# Designing a minibinder for a DUF1330 protein

How can a small helical protein cover a greasy patch while also satisfying the charges around it? That is the problem posed by this site on a bacterial DUF1330 domain-containing protein, where a helix and neighbouring strands present nonpolar side chains among lysines, arginines and glutamate. Every structure and outcome here is computed, and none comes from an experiment.

Target sequence: MKGYWIAQSDVKDEAGHALYVKAAVEYLKRQGAKTLVVYRGRYEVVEGAPRSRQLVQEFPDYETALAAYHSEEYREIRKLRADTADVDLVIVEGVAPLL

Starting binder: QRKKAIEKLEALIEKLNADSEFYYLLEVLYFYEDDDEGALEAIKEFLENNEVSEEIREALEEIAKAYEEEIEKKKKQ

Backbone model:
């Protein structure tokens, strides 16, 4: 079963946040992540008040997704976004193919 | 070659003290490192939806050519 990072963010400092994104994307690719949703496609807010950017990344499994977040390397990378964006991030396990 | 294109954009943004839209484009290109078609489309959409100086337009078009060349190389494999 796959693991997922599901994030919503509001960026406060675009120049600073770009530094985080560069480091984070390179790191997460090395962890086997694939980007399924990035804040470029069409979207519509149909209910609630979500943050303005949606991101979904898929990992080989849930344990890999968790380990990617809790690593010392990601802890250092996360500091780059401490003051650049407000982020809600949840890490979840997907379902097995039903067919 | 893709890294060279991104480095050119990074330098251009820094040199021109660019607006936040350029950092947004840069972030999108980081995510699309393995999707040259997606990256190329993002640059084209940016040029269509934003007014840019001739210097910036020429630089972005040069970057777009780099992605086009990578796409053509993949078709020959």
């Amino acid at each position: 079963m796959k693991g997922y990072w599901i994030a919503q963010s509001d960026v406060k400092d675009e120049a600073g946040h770009a530094l985080y994104v560069k480091a984070a994307v390179e790191y997460l690719k090395r962890q086997g992540a694939k980007t399924l949703v990035v804040y470029r496609g069409r979207y519509e807010v149909v209910e609630g008040a979500p943050r303005s950017r949606q991101l979904v990344q898929e990992f080989p499994d849930y344990e890999t997704a968790l380990a990617a977040y809790h690593s010392e390397e990601y802890r250092e990378i996360r500091k780059l976004r401490a003051d650049t964006a407000d982020v809600d991030l949840v890490i979840v396990e997907g379902v097995a193919p039903l067919l | 070659q893709r890294k060279k294109a991104i480095e050119k954009l990074e330098a251009l943004i820094e040199k021109l003290n660019a607006d936040s839209e350029f950092y947004y484009l840069l972030e999108v290109l980081y995510f699309y490192e393995d999707d040259d078609e997606g990256a190329l489309e993002a640059i084209k959409e940016f040029l269509e939806n934003n007014e840019v100086s001739e210097e910036i337009r020429e630089a972005l078009e040069e970057i777009a050519k780099a992605y086009e060349e990578e796409i053509e190389k993949k078709k020959k494999q």

The 77-residue binder meets the target mainly through its second helix. Each round makes one or two swaps in the parent sequence, meaning the best design so far.

## The second helix and its adjoining loop

Round 1. What happens with Tyr24→Glu and Tyr32→Met in the binder's second helix?

Prediction: The modelled interface improves. Tyr24 hydrogen-bonded to the backbone of target Tyr39; Glu24 gives up that bond, still touches Tyr39 and forms a salt bridge with target Arg53. Met32 keeps the old tyrosine's contact with target Val38 and Arg40, without its hydrogen bond to Arg40. The new charge pair plausibly helps, though this round cannot separate the swaps. Both carry forward.

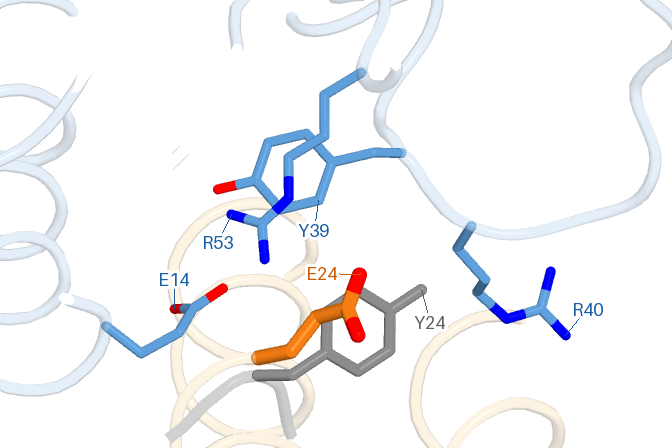
Tyr24→Glu, with the old side chain in gray, the new one in orange and target Glu14, Tyr39, Arg40 and Arg53 in blue. Here and below, any dashes link polar atoms that lie close in one sampled model; some don't hold up in repeat predictions, and the text doesn't count them.

Round 2. How does the same helix respond to Glu27→Gln with Phe31→Leu?

Prediction: Together they improve the modelled interface. Glu27 paired with target Arg53 but lay close to the like charge of target Glu14. Neutral Gln27, which can both donate and accept hydrogen bonds, bonds to Glu14, Tyr39 and Arg53. This may ease repulsion, although binder Glu24 now sits near Glu14. Leu31 loses the phenylalanine's contact with target Thr35 but still fills the hydrophobic patch of Val21, Val25, Val38, Tyr39 and Leu55. Both swaps join the parent sequence.

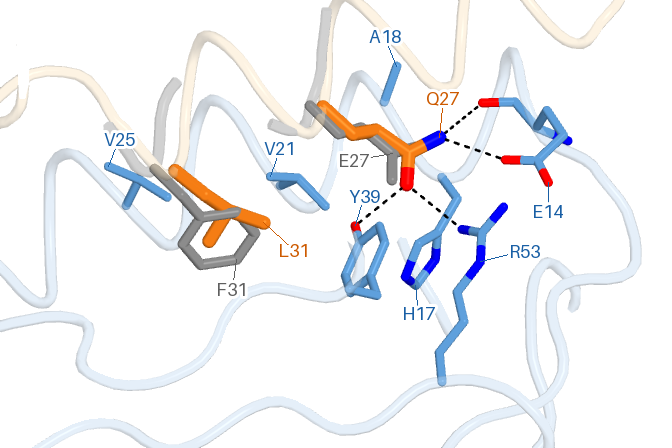
Glu27→Gln and Phe31→Leu beside target Glu14, Val21, Val25, Tyr39 and Arg53.

Round 3. What follows from Leu31→Ala, plus Glu33→Lys in the adjoining loop?

Prediction: The modelled interface deteriorates sharply, and no reliable binding pose emerges. Alanine is probably too short to fill the patch that leucine occupied. Glu33 only grazed target Val25 and Lys29, but a lysine there could repel Lys29. Either swap may be responsible.

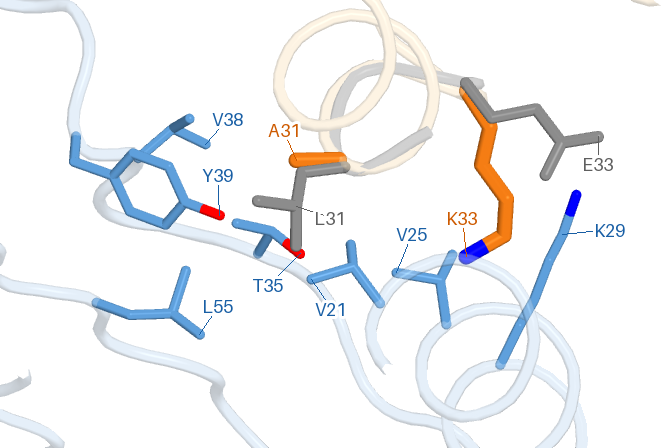
Leu31→Ala and Glu33→Lys laid onto the parent's pose, near target Val21, Val25, Lys29 and Leu55.

Round 4. And if the second helix receives Tyr30→Gln and Leu31→Trp?

Prediction: There is a large deterioration in the modelled interface. Gln30 still lies against target Val21 and Lys22, but without an aromatic face. Trp31 extends to target Ala24, Leu28 and Gln57, while binder Gln27 stops packing against target Tyr39. The bulky ring may disturb the neighbouring fit; reaching more residues does not guarantee a better one.

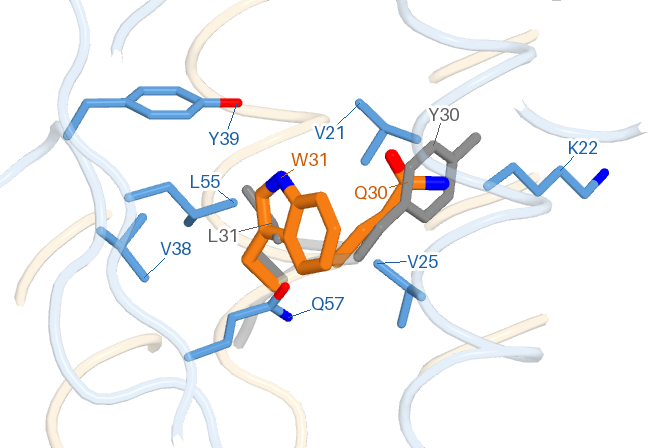
Leu31→Trp and Tyr30→Gln with target Val21, Lys22, Val25, Tyr39 and Gln57.

Round 5. What comes of Tyr23→Lys in the second helix and Glu45→Gln in the third?

Prediction: The modelled interface deteriorates severely, leaving no trustworthy pose. Tyr23 covered target Glu14, Ala15 and Ala18, and Glu45 formed a salt bridge with target Arg40. A flexible lysine probably covers the alanines less well than a ring, and glutamine has no charge to offer the arginine.

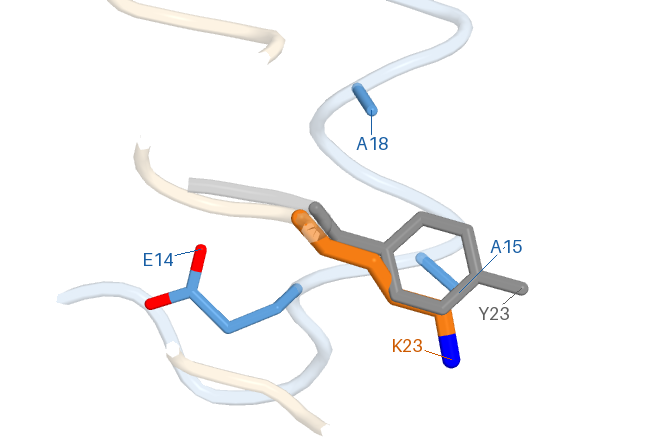
Tyr23→Lys beside target Glu14, Ala15 and Ala18.

## The third helix, the scaffold and the central contacts

Round 6. What does Asp36→Pro do at the start of the binder's third helix?

Prediction: This single swap improves the modelled interface. Neither residue makes a steady contact with the target, so contacts do not explain the gain. Proline often suits a helix's first turn and may stiffen the backbone there. Pro36 is carried forward.

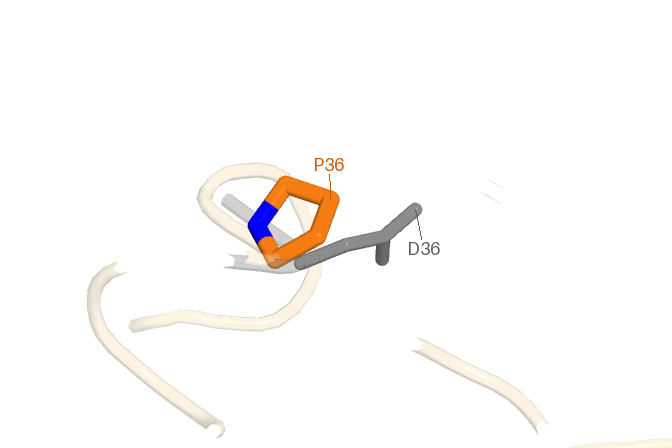
Asp36→Pro, with no target residue close enough to draw.

Round 7. How do the loop swap Glu33→Leu and the third-helix swap Glu45→Asp fare?

Prediction: The modelled interface deteriorates. In the current parent sequence, Glu33 forms a salt bridge with target Lys29, whereas Leu33 makes no lasting contact. Asp45 keeps the bridge to target Arg40 on a shorter side chain. The lost charge pair is a likely cost, but altered geometry at Arg40 could also matter.

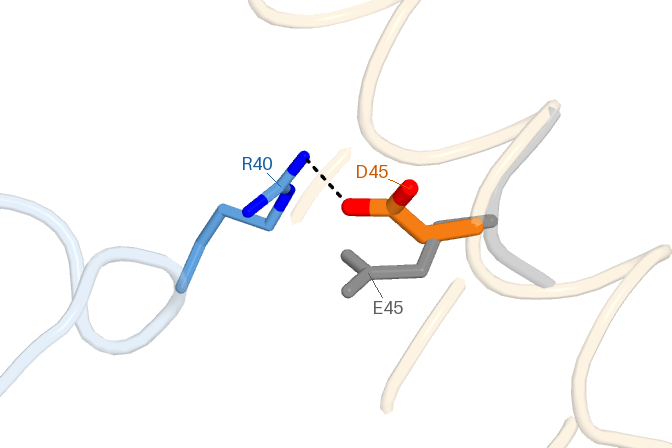
Glu45→Asp next to target Arg40.

Round 8. What is the effect of Gln27→Met with Leu31→Asp in the second helix?

Prediction: A steep deterioration leaves the modelled interface without a dependable pose. Methionine cannot reproduce glutamine's hydrogen bonds to target Glu14, Tyr39 and Arg53. Aspartate would bring a charge into the valine-rich patch, where shedding its water should be costly.

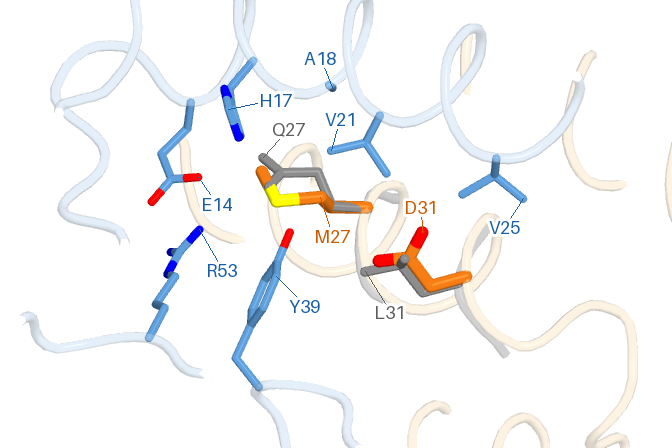
Gln27→Met and Leu31→Asp laid onto the parent's pose, near target Glu14, Val21, Val25, Tyr39 and Arg53.

Round 9. What about Arg2→Ser in the first helix and Lys44→Arg in the third?

Prediction: The modelled interface holds about level. Neither position touches the target steadily, before or after. Elsewhere, binder Val28 picks up target Tyr39 and binder Tyr30 picks up target Ala18, with no evident benefit. The parent sequence stays as it is.

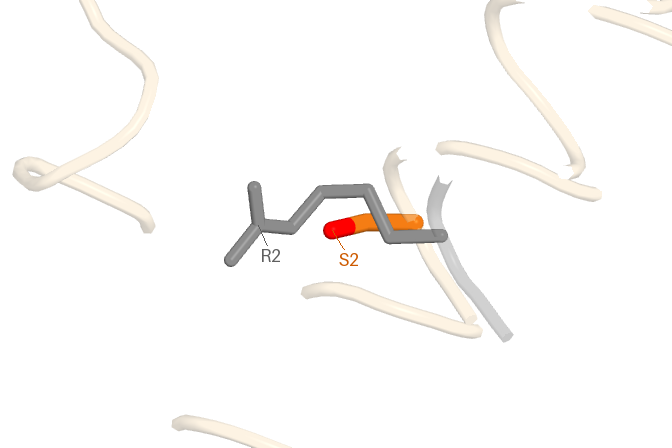
Arg2→Ser, with no target residue within drawing range.

Round 10. Where do Tyr23→His and Leu31→Ile take the second helix?

Prediction: With this pair, the modelled interface deteriorates. His23 still meets target Glu14 and Ala15 but no longer reaches Ala18. Ile31 gains target Thr35 while losing Val25 and Leu55. Isoleucine branches closer to the backbone than leucine, so it may fit the patch less well despite its equal size.

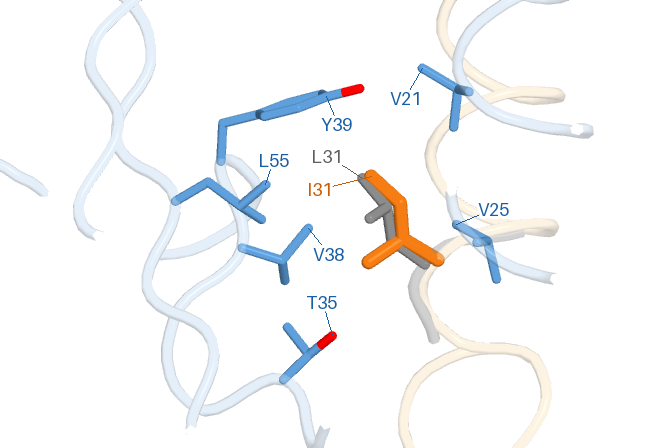
Leu31→Ile among target Val21, Val25, Thr35, Val38, Tyr39 and Leu55.

## The rim and the supporting helices

Round 11. What results from Ser20→Lys in the second helix and Asp34→Tyr in the loop?

Prediction: The modelled interface deteriorates. Lys20 rests against target Glu14, as serine did, without forming a salt bridge. Tyr34 replaces the aspartate's salt bridge to target Lys29 with a hydrogen bond and packing. The pair thus appears to surrender one charge interaction without gaining another.

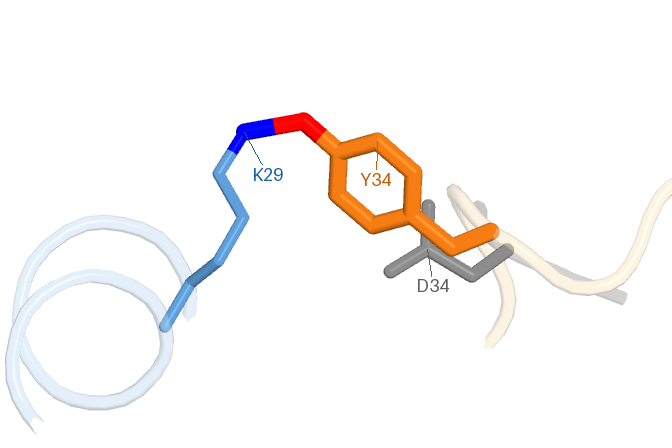
Asp34→Tyr beside target Lys29.

Round 12. How does Ala66→Leu in the fourth helix turn out?

Prediction: On its own, it makes the modelled interface deteriorate. Neither side chain has a steady target contact, and binder Val28 even gains one with target Tyr39, so the contacts offer no explanation. Leucine might crowd the binder's own fold.

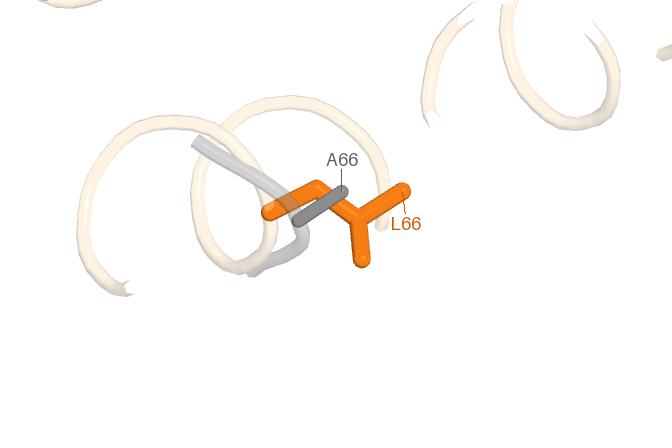
Ala66→Leu, with no target residue nearby to show.

Round 13. What happens with Asp35→Asn in the loop and Gly38→Asn in the third helix?

Prediction: The modelled interface is essentially unchanged. Binder position 35 has no steady contact either way, and Asn38 loses only the glycine's faint brush with target Arg40. Both positions seem to tolerate asparagine, but neither swap is kept.

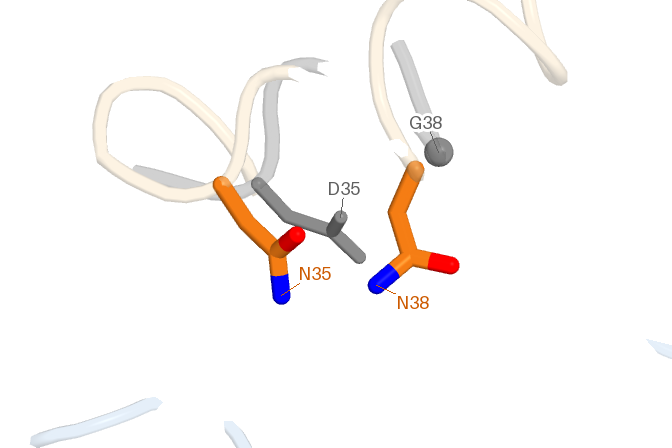
Gly38→Asn and Asp35→Asn, with no target residue close enough to appear.

Round 14. What do Glu10→Asp in the first helix and Glu24→Lys in the second produce?

Prediction: The modelled interface deteriorates greatly. Asp10 preserves the salt bridge to target Lys22. Lys24, however, turns the attraction to target Arg53 into a close pairing of positive charges. That reversal is the likelier cause, though shortening residue 10 may contribute.

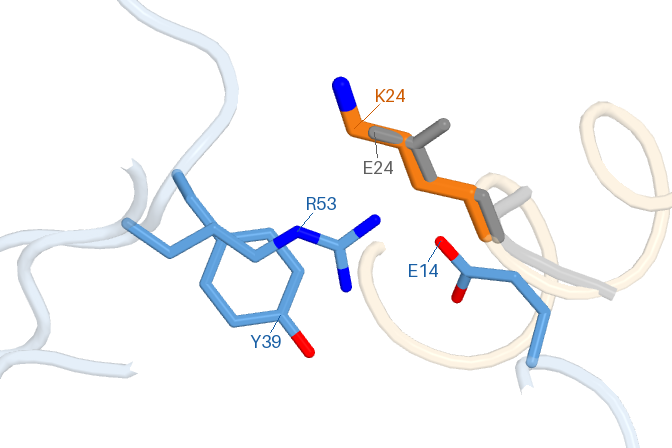
Glu24→Lys near target Glu14, Tyr39 and Arg53.

## Around the aromatic and charged contacts

Round 15. How does the binder take Tyr23→Asn with the third-helix swap Glu41→Gln?

Prediction: The result is a deterioration of the modelled interface. Like histidine, Asn23 touches target Glu14 and Ala15 but misses Ala18, again suggesting that tyrosine's broad ring is useful. Glu41 lay against target Arg40, which neutral Gln41 hardly reaches, so the cost may be shared.

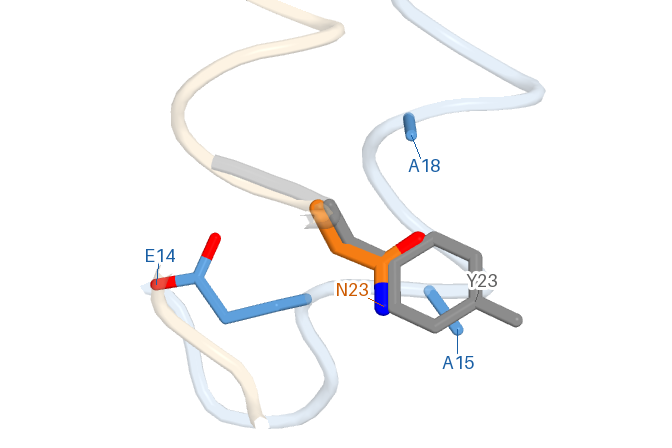
Tyr23→Asn with target Glu14, Ala15 and Ala18.

Round 16. What is the outcome of Tyr30→Phe together with Glu45→Asp?

Prediction: The modelled interface deteriorates. Phe30 still packs against target Val21 and Lys22, and Asp45 still pairs with target Arg40, so no lost contact accounts for it. Asp45 also appeared in round 7, which casts some suspicion on its shorter reach, but the missing tyrosine hydroxyl could matter too.

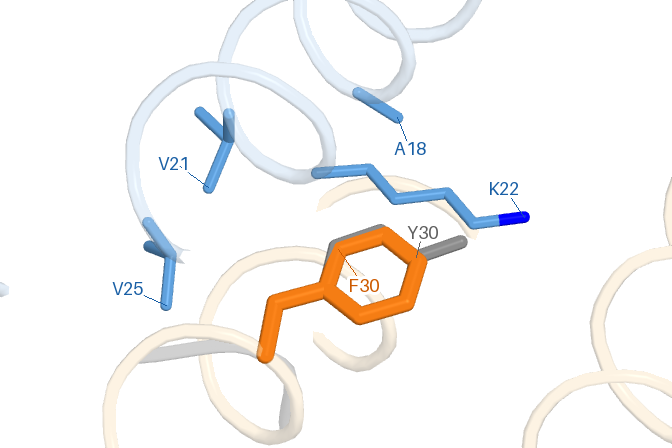
Tyr30→Phe beside target Ala18, Val21, Lys22 and Val25.

Round 17. What does Met32→Tyr, a return to the starting residue, do?

Prediction: It causes the modelled interface to deteriorate. Both side chains touch target Val38, but with tyrosine, binder Glu41 loses its contact with target Arg40. Flexible methionine may accommodate its neighbours better. This lone swap shows that methionine is preferred over tyrosine in the current parent sequence.

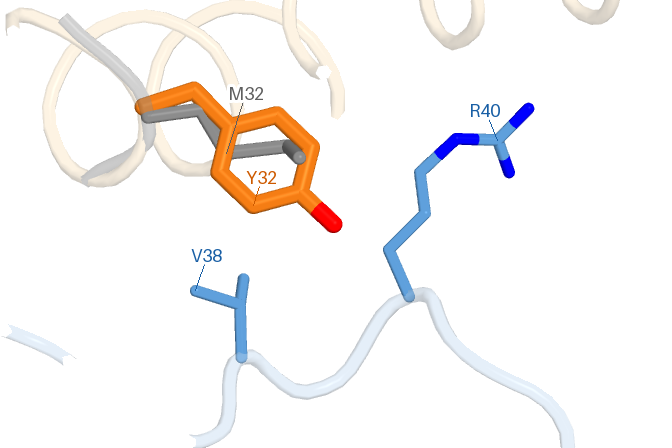
Met32→Tyr next to target Val38 and Arg40.

Round 18. What follows when Glu10→Asp accompanies Glu24→Tyr?

Prediction: The modelled interface deteriorates so heavily that no credible pose is found. Tyrosine cannot keep the salt bridge to target Arg53. Yet the starting binder had a pose with Tyr24, so later swaps or Asp10 probably matter as well. Asp10, the partner of target Lys22 in round 14, is present in both setbacks and is never tested alone.

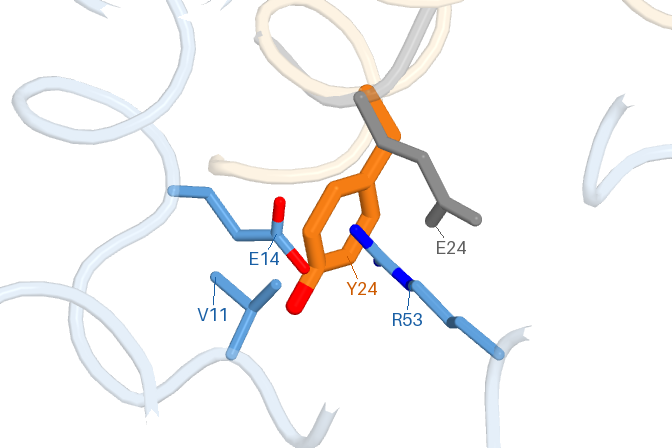
Glu24→Tyr laid onto the parent's pose, near target Val11, Glu14 and Arg53.

Round 19. What happens with Tyr30→Met and Met32→Val in the second helix?

Prediction: The modelled interface deteriorates drastically, and the binder's placement becomes uncertain. The swaps remove the ring that covered target Val21 and Lys22 and shorten the side chain that met target Val38. Valine also favors helices less than methionine does. Their separate effects cannot be told apart.

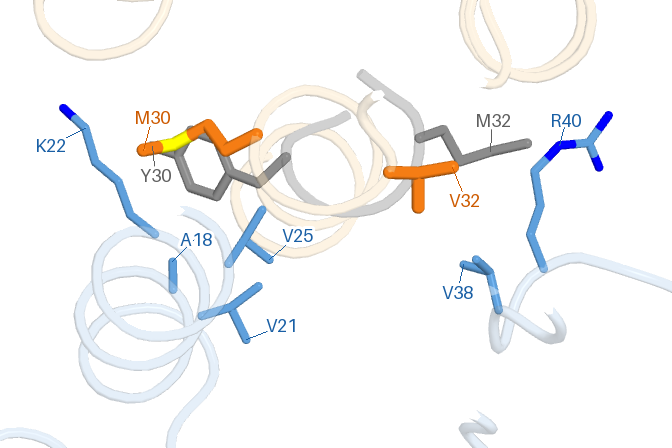
Tyr30→Met and Met32→Val laid onto the parent's pose, near target Val21, Lys22, Val38 and Arg40.

## What this target wants from a binder

The best design comes from round 6 and carries Tyr24→Glu, Glu27→Gln, Phe31→Leu, Tyr32→Met and Asp36→Pro. Its modelled interface is confidently predicted and greatly improved over the start.

Final binder: QRKKAIEKLEALIEKLNADSEFYELLQVLYLMEDDPEGALEAIKEFLENNEVSEEIREALEEIAKAYEEEIEKKKKQ

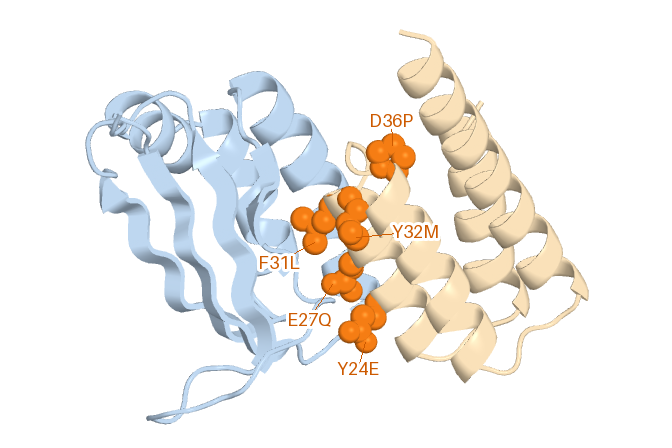
The final complex, with the target in pale blue, the binder in pale orange and side chains that differ from the start as orange spheres.

At the centre, the predictions favor a medium-sized hydrophobic side chain, leucine, at binder position 31, facing target Val21, Val25, Val38, Tyr39 and Leu55. Beside it they favor a neutral hydrogen-bonding glutamine at 27, between target Glu14, Tyr39 and Arg53. Tyrosines at 23 and 30 cover the target helix, and methionine at 32 meets target Val38.

Around the rim, they favor acidic binder residues: Glu24 for target Arg53, Glu10 for Lys22, Glu33 and Asp34 for Lys29, and Glu41 and Glu45 for Arg40. Away from the contacts, they favor proline at 36 and alanine over leucine at 66.

The predictions argue against tiny, charged, very bulky or β-branched residues at 31, against replacing either tyrosine, and against shortening, neutralizing or reversing the acids that face the target's positive charges. These warnings rest on paired swaps, so the overall pattern is firmer than the verdict on any one residue.